# Substitutions in a nanobody designed against a bacterial maturase

The target was a bacterial maturase, possibly a single domain of it.

Target sequence: MRWSDKAFAEFKRRVRKLTGRSWGVSMEYRFEKLAEYLRGWVGYFGISEYYRPIPEIDHWLRRRVRMCYLKRWRWCRTKVRELVKLGTNLRLAISIGLSRKGPYRLAKTLATQSGMTNKWLKDQGLLSVKELWVNIHYPATAR

Starting nanobody (numbered sequentially, not by an antibody scheme): DVQLQASGGGSVQAGGSLRLSCVASQNISTINPMGWYRQVPGSQRERVALIFDRLTEYAGSVEGRFTISRDNAKNSIYLQMNNLKPEDSAVYYCRALVRGDYWGQGTQVTVSS

The predicted pose of the binder on its target:
């Protein structure tokens, strides 16, 4: 079964709502609601052999979440401090803190990604569509 | 039907490396996914690594140490196992899921302390 264009558009709308920069919930609560939605969606549409868009979906999902963190770090000094704590080079972290670009544009930068890594996001509670889909089709154990 | 022949197992000291091979009886260019599972006696087979075209997935216990690869010209997949630990000792099976569920015969990996 292949994901329809309509189903994929609705998926993106729902993820945008759950990763909306004006939604003032804790990151823990946001991850809980994302998890509920992602599990439900992958469970419904994850029967398909159609896996090719999954890397792009996870990349986009991570960018949305990185945007949420950057939005929460309202001040230049906060962005710099938090990114340096996460391993971003100080000069690169300063460039993010001083930038006039919005958080969604900043979320795709190498500076941001070097701090908010895929591993770090997973440790914070962000699920992966890839992992969910793999576990449905190829469970961790086989008889 | 797809027949799979696994090889490359053996004995090695902890910290060592092994490379497992799995040769398929037919062209694997359209077979997705293929992968490796392992089993210790008395347990279920556990997923170690999967490969789909360019997408790979690893069990957390082996991530960073094992690398799955595919060579369509040789109808083979491989598992490069580095920094082996005693808990990696098991029979390793290759698997293909294409219009069915096919397993190789397995190859023993033994890692000594």
């Amino acid at each position: 079964m292949r994901w329809s264009d309509k189903a994929f558009a609705e998926f993106k709308r729902r993820v945008r709502k759950l990763t909306g920069r004006s939604w003032g919930v804790s990151m823990e609560y946001r991850f809980e609601k994302l998890a509920e939605y992602l599990r439900g969606w992958v469970g419904y549409f994850g029967i398909s052999e159609y896996y090719r868009p999954i890397p792009e979906i996870d990349h986009w999902l991570r960018r949305r979440v990185r945007m949420c963190y950057l939005k929460r770090w309202r001040w230049c000094r906060t962005k710099v401090r938090e990114l340096v704590k996460l391993g971003t080079n100080l000069r690169l972290a300063i460039s993010i803190g001083l930038s006039r670009k919005g958080p969604y544009r900043l979320a795709k930068t190498l500076a941001t990604q070097s701090g908010m890594t895929n591993k770090w996001l997973k440790d914070q509670g962000l699920l992966s569509v890839k992992e969910l889909w793999v576990n449905i089709h190829y469970p961790a154990t086989a008889r | 039907d797809v027949q799979l022949q696994a090889s490359g197992g053996g004995s090695v000291q902890a910290g060592g490396s092994l490379r497992l091979s799995c040769v398929a009886s037919q062209n694997i260019s359209t077979i997705n996914p293929m992968g490796w599972y392992r089993q210790v006696p008395g347990s279920q087979r556990e997923r170690v690594a999967l490969i789909f075209d360019r997408l790979t997935e690893y069990a957390g216990s082996v991530e960073g140490r094992f690398t799955i690869s595919r060579d369509n010209a040789k109808n083979s997949i491989y598992l490069q196992m580095n920094n082996l630990k005693p808990e990696d000792s098991a029979v390793y099976y290759c698997r293909a899921l294409v219009r069915g569920d096919y397993w190789g015969q397995g190859t023993q990996v033994t890692v000594s302390s």

The structures and all effects on binding were computed, so they are plausible estimates rather than measurements.

## 1. Leu97Phe

Leu97Phe, in the binder's CDR3, was predicted to boost binding over the starting design. Leucine had rested against target Tyr138. Phenylalanine kept that contact, reached Ile47, Glu49 and His137, and hydrogen-bonded to Tyr138 through its backbone. The larger ring probably covered this surface more fully, although the pose also shifted and binder Phe52 lost its packing on Trp133 and Tyr138. This candidate became the reference, the design to beat.

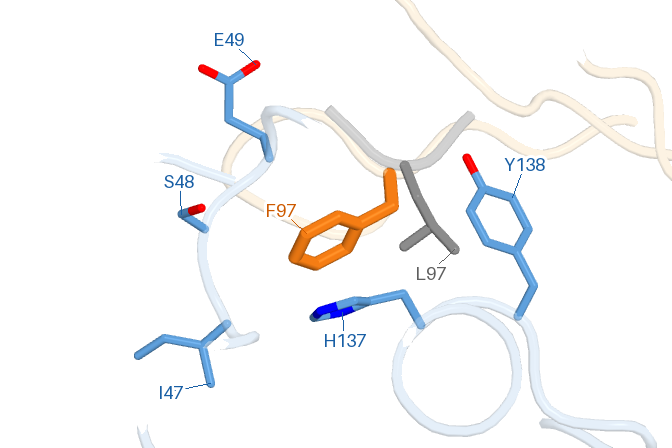
Leu97Phe near target Ile47, Glu49, His137 and Tyr138, with the old binder overlaid on the new pose (old side chain gray, new orange, target residues blue). In every panel, a dashed line is a polar contact in that particular model; the discussion ignores those that don't recur across predictions.

## 2. Asn32Asp

With Asn32Asp in CDR1, computed binding went down sharply. Asparagine had lain against target Tyr51, whereas aspartate made no lasting contact. The two are almost the same shape, so the new charge may have been poorly accommodated in this setting. The reference stood.

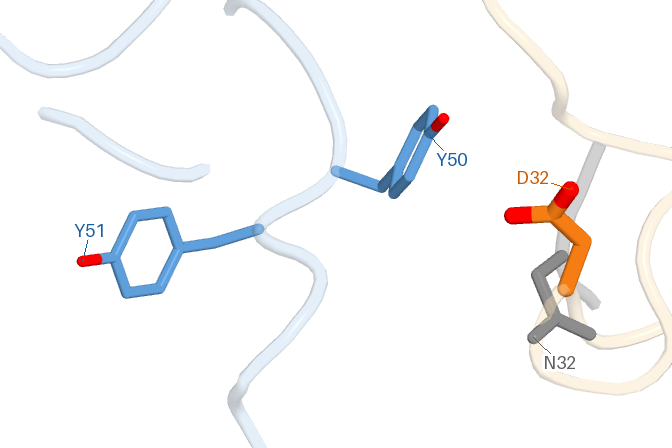
Asn32Asp beside target Tyr50 and Tyr51.

## 3. Asn32Asp, Arg54Asp and Phe97Lys

Combining Asn32Asp, Arg54Asp and Phe97Lys gave a predicted gain. This time Asp32 both packed against and hydrogen-bonded to target Tyr51. In CDR2, where Arg54 had found no stable partner, Asp54 formed a salt bridge with target Lys130, while binder Glu57 lost its own. Lys97 gave up the ring's contacts with Ile47 and Glu49, but stayed against His137 and Tyr138 and added a hydrogen bond to His137.

No single substitution could be credited, though the value of Asp32 evidently depended on its surroundings. All three entered the new reference.

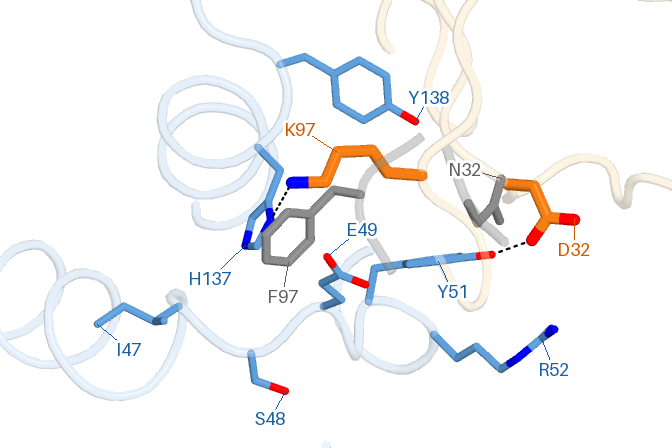
Phe97Lys and Asn32Asp with target Glu49, Tyr51, His137 and Tyr138.

## 4. Leu50Val, Phe52Tyr and Gly100Pro

Leu50Val, Phe52Tyr and Gly100Pro together were computed to be highly unfavorable. No reliable pose emerged, leaving only the old contacts as clues. In CDR2, Leu50 had covered target Val134 and Tyr138, and Phe52 had nestled among Tyr51, Ile54, Pro55, Lys130, Trp133 and Val134. Shortening one and adding a hydroxyl to the other may have spoiled this largely hydrophobic fit. Proline could also have constrained CDR3, where Gly100 only grazed target Glu49. The reference was kept.

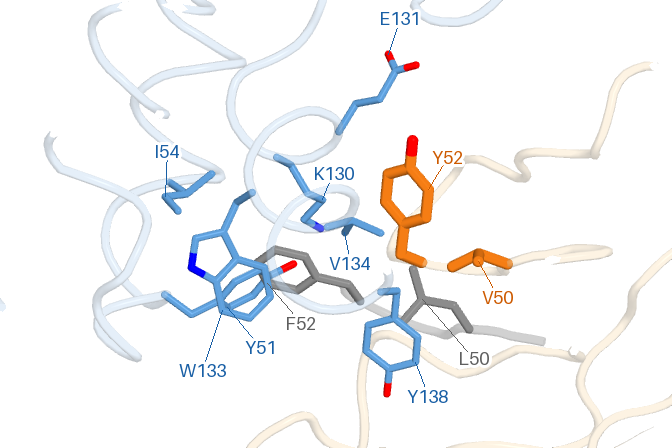
Phe52Tyr and Leu50Val among target Tyr51, Ile54, Trp133, Val134 and Tyr138.

## 5. Gly35Leu

Gly35Leu, in CDR1, was expected to hurt binding. Leucine packed against target Tyr138, which glycine had only brushed, and binder Lys97 gained contacts with Glu49 and Tyr51. However, hydrogen bonds from binder Pro33 to Tyr138 and from binder Tyr37 to the Pro139 backbone disappeared. The added bulk probably disturbed the seating of this target loop, and Gly35 was retained.

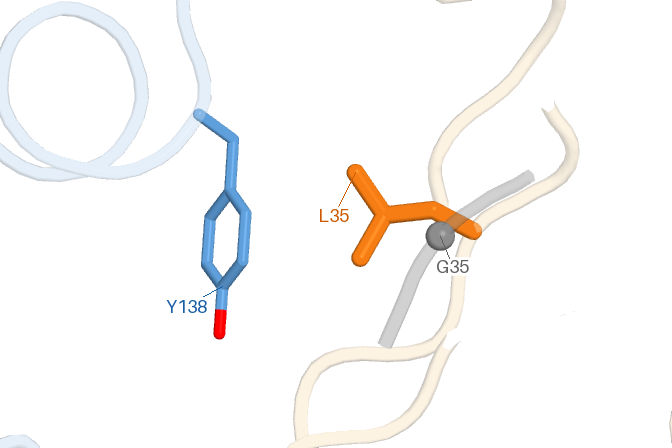
Gly35Leu next to target Tyr138.

## 6. Pro33Lys and Val98Leu

A large predicted loss followed Pro33Lys and Val98Leu. The candidate had no dependable pose. Pro33 in CDR1 had sat among target Tyr51, Trp133 and Tyr138, and Val98 in CDR3 had touched Tyr51. A flexible, charged lysine plausibly suited that aromatic cluster less well than a compact ring, but its effect could not be separated from the leucine's. Neither was kept.

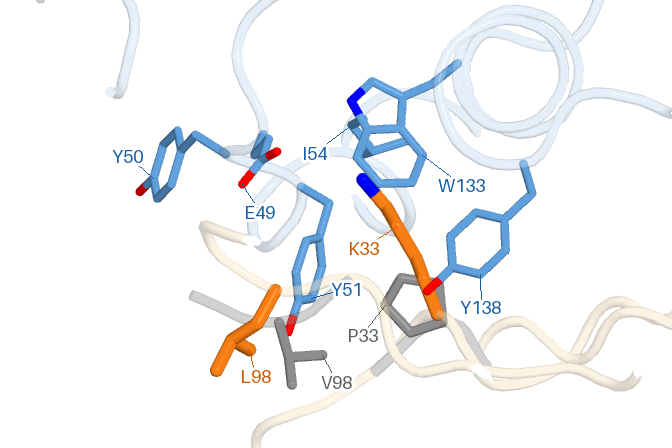
Pro33Lys and Val98Leu overlaid on the reference pose, near target Tyr51, Trp133 and Tyr138.

## 7. Gly100Leu

Gly100Leu was predicted to diminish binding. Glycine had been at the fringe of target Glu49, and leucine found no consistent partner. A potentially repulsive approach between binder Arg99 and target Arg52 also vanished, so the contacts did not explain the result well. CDR3 may have needed glycine's backbone freedom, and the reference kept it.

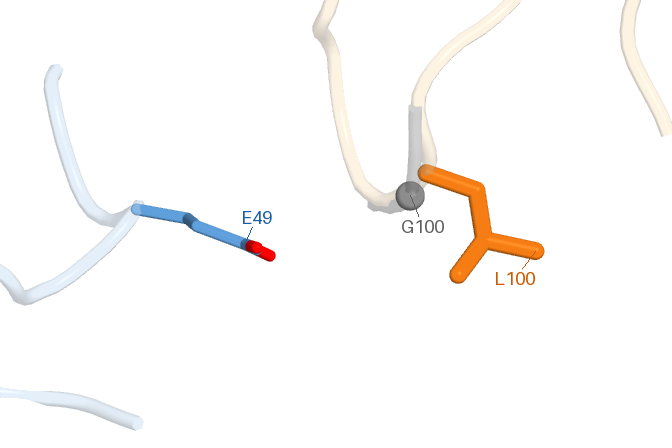
Gly100Leu near target Glu49.

## 8. Phe52Leu and Asp53Thr

Computed binding fell steeply with Phe52Leu and Asp53Thr. Of the broad patch that phenylalanine had covered, leucine reached only target Tyr51. Threonine lost aspartate's packing on Pro55 and its salt bridge with Lys130. A new hydrogen bond from binder Asp54 to Tyr51 apparently could not offset the lost packing and charge pairing. The pair was dropped.

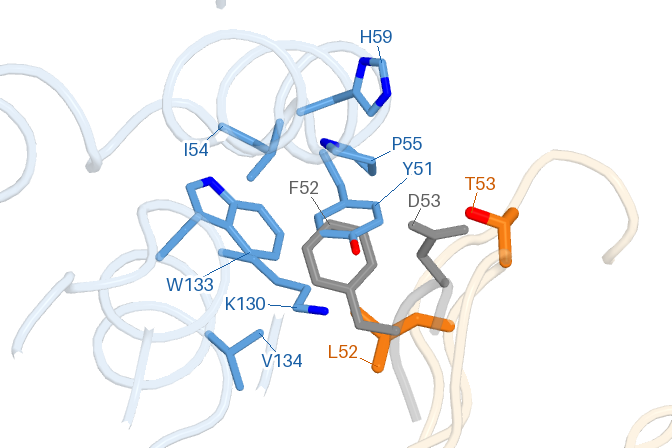
Phe52Leu and Asp53Thr with target Tyr51, Pro55, Lys130 and Trp133.

## 9. Phe52Thr, Asp54Tyr and Lys97His

Phe52Thr, Asp54Tyr and Lys97His were expected to hurt binding badly. With no trustworthy pose, the cause remained uncertain. The set removed the ring from the hydrophobic patch, an acid paired with target Lys130, and the long side chain bonded to target His137. Any of these could have mattered, and the reference was unchanged.

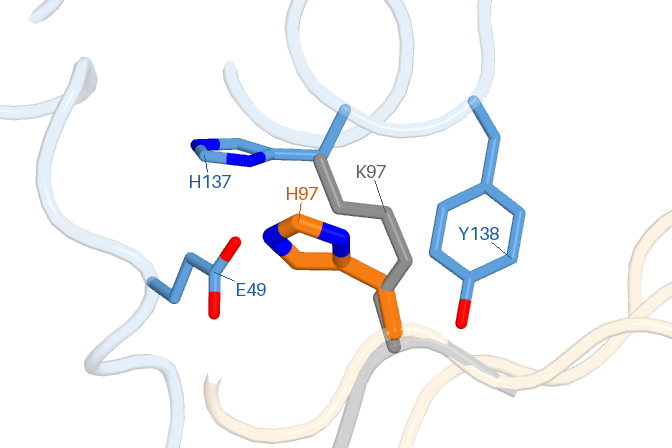
Lys97His overlaid on the reference pose, beside target Glu49, His137 and Tyr138.

## 10. Phe52Asp, Asp53Glu and Lys97Thr

The candidate carrying Phe52Asp, Asp53Glu and Lys97Thr showed a large predicted loss. Asp52 hydrogen-bonded to target Tyr51 and paired with Lys130, but phenylalanine's packing was gone, and neither Glu53 nor Asp54 held a salt bridge to that lysine. Thr97 stayed against His137 and Tyr138, trading a hydrogen bond to the former for one to the latter. New polar contacts seemed a poor exchange for buried nonpolar surface. None of the three was adopted.

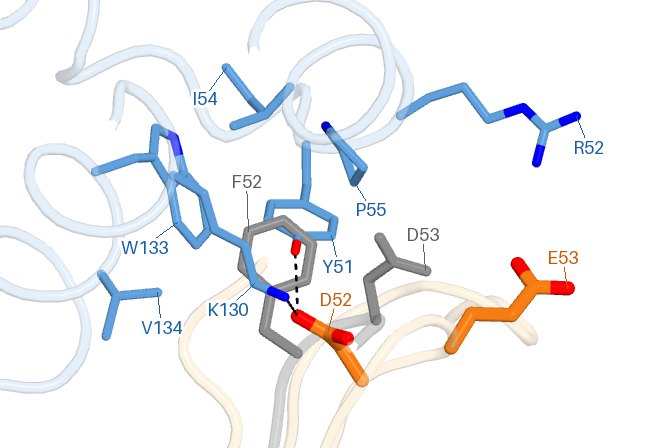
Phe52Asp and Asp53Glu near target Tyr51, Pro55, Lys130 and Val134.

## 11. Leu50Phe and Asp53Tyr

Leu50Phe with Asp53Tyr was computed to be strongly unfavorable. The binder could not be placed with confidence. Phenylalanine may have crowded target Val134 and Tyr138, where leucine had fitted, and tyrosine could not supply aspartate's charge to Lys130. The reference remained.

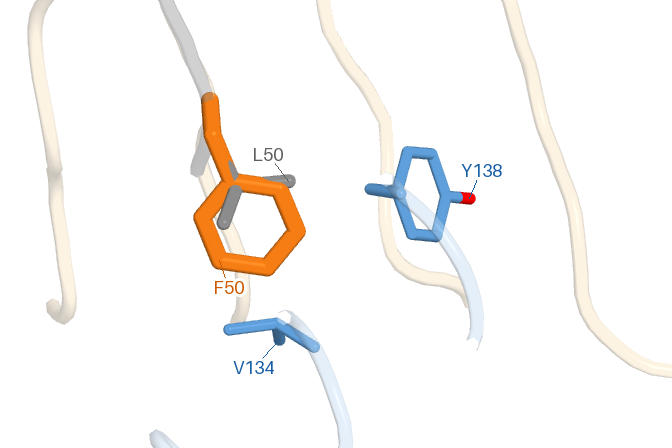
Leu50Phe overlaid on the reference pose, against target Val134 and Tyr138.

## 12. Ala96Trp and Val98Ile

With Ala96Trp and Val98Ile in CDR3, computed binding went up. Alanine had scarcely reached target Tyr138, whereas tryptophan hydrogen-bonded to Tyr51. Ile98 touched Tyr51 more lightly than valine had, and binder Arg99 no longer lay close to the like-charged target Arg52. The new bond was a plausible contributor, although neither substitution was tried alone. This candidate became the reference.

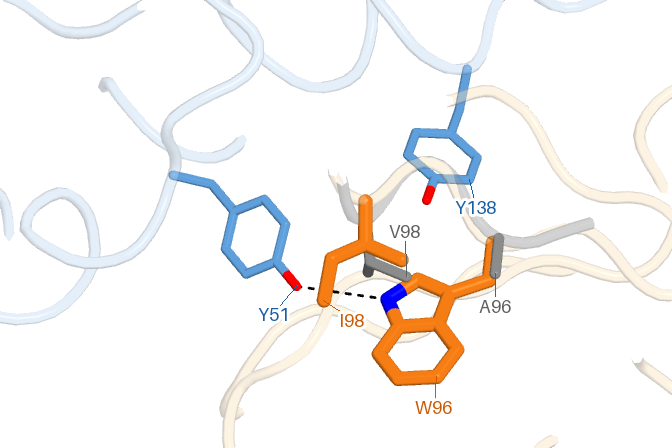
Ala96Trp and Val98Ile with target Tyr51 and Tyr138.

## 13. Asp32Tyr, Pro33Lys and Arg95Gly

Asp32Tyr, Pro33Lys and Arg95Gly were predicted to diminish binding greatly. No credible pose was found. In the reference, Asp32 had bonded to target Tyr51, Pro33 had fitted the aromatic cluster, and Arg95 in CDR3 had leaned on Tyr138. Disturbing support for both tyrosines at once was probably too much, and the set was discarded.

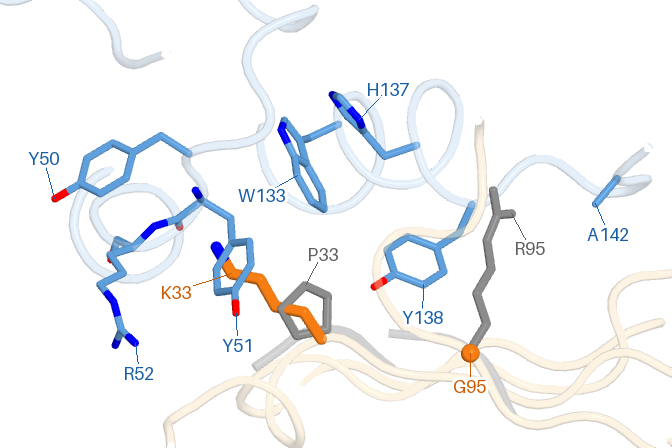
Pro33Lys and Arg95Gly overlaid on the reference pose, near target Tyr51, Trp133 and Tyr138.

## 14. Asp32Ile and Pro33Phe

Asp32Ile and Pro33Phe brought a severe predicted loss. The pose was again uncertain. Isoleucine's side chain could not hydrogen-bond to target Tyr51, and phenylalanine, although hydrophobic, lacked proline's small size and backbone constraint. CDR1 seemed to need a particular shape rather than simply more nonpolar surface. The reference held.

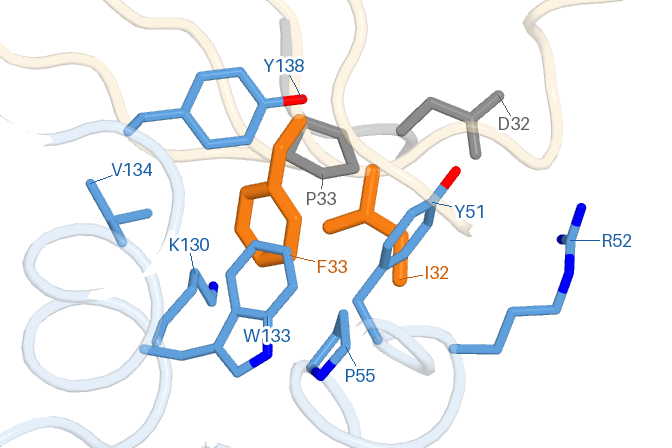
Pro33Phe and Asp32Ile overlaid on the reference pose, among target Tyr51, Trp133 and Tyr138.

## 15. Phe52Asn and Leu55Ile

Phe52Asn and Leu55Ile, both in CDR2, were expected to hurt binding substantially. Asparagine contacted only target Lys130, hydrogen-bonding to it but leaving the rest of phenylalanine's patch. Leu55 had packed along Lys130 and Glu131, while isoleucine merely skimmed Glu131. Binder Asp32 also lost hold of Tyr51. Thinner packing was the likely cost, and neither substitution was carried forward.

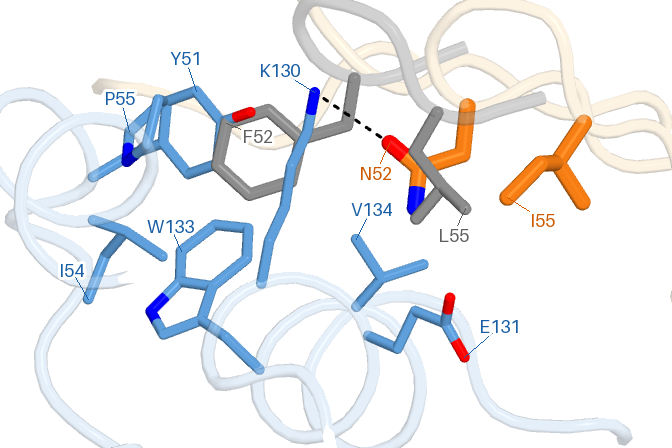
Phe52Asn and Leu55Ile with target Tyr51, Lys130, Glu131 and Trp133.

## 16. Asp32Glu

Asp32Glu was computed to be unfavorable. Glutamate still lay against target Tyr51, but aspartate's hydrogen bond to it disappeared, as did the one from binder Trp96. Framework Arg47 gained a bond to target Asn135 while losing its packing on Tyr138. With charge unchanged, the extra methylene probably upset the geometry around Tyr51, and Asp32 stayed.

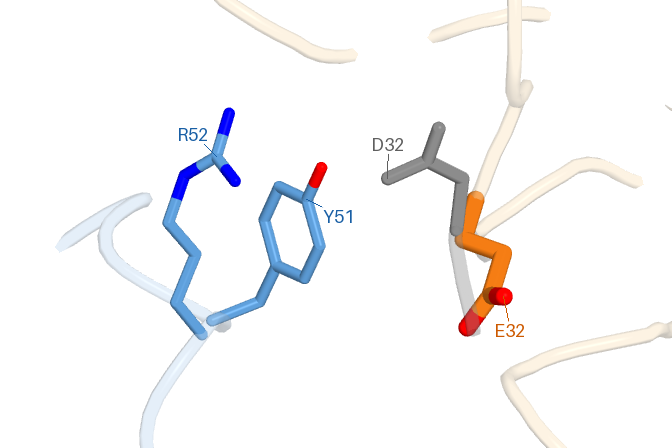
Asp32Glu beside target Tyr51 and Arg52.

## The final design and what the target favors

Candidate 12 was the best overall, with a confidently modelled interface and a large predicted gain over the start. It carried Asn32Asp, Arg54Asp, Ala96Trp, Leu97Lys and Val98Ile.

Final sequence: DVQLQASGGGSVQAGGSLRLSCVASQNISTIDPMGWYRQVPGSQRERVALIFDDLTEYAGSVEGRFTISRDNAKNSIYLQMNNLKPEDSAVYYCRWKIRGDYWGQGTQVTVSS

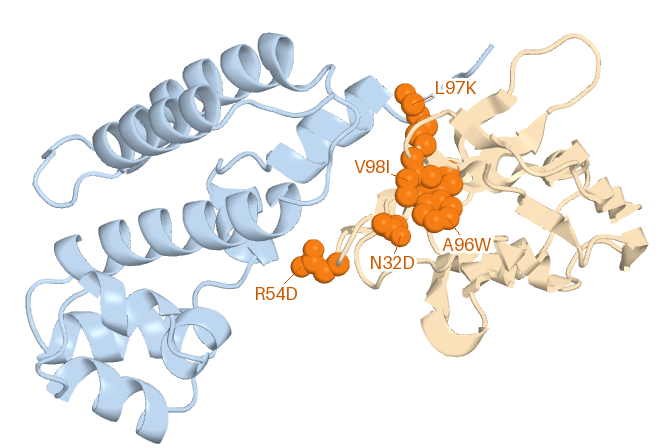
The final complex, with the target pale blue, the binder pale orange and side chains differing from the start as orange spheres.

The predictions favored a close nonpolar fit at the center. Binder Phe52 covered the patch around target Ile54, Pro55, Trp133 and Val134, Leu50 met Val134 and Tyr138, and compact Pro33 sat among the aromatic rings. Every candidate replacing one of these lost heavily in computed binding, though always with other substitutions present.

Around that center, the models favored well-placed polar groups: binder Asp32 and Trp96 for target Tyr51, Asp53 and Asp54 for Lys130, and Lys97 for His137 and Glu49. Framework Tyr37, Arg45 and Arg47 hydrogen-bonded to the backbone of the target's loop between Tyr138 and Ala142.

The predictions argued against bulk at binder Gly35 and Gly100, a longer acid at position 32, and trading the hydrophobic center for isolated polar bonds. They also favored judging each residue in context, since Asp32 was a predicted loss on its own in an earlier design yet belonged to the best one.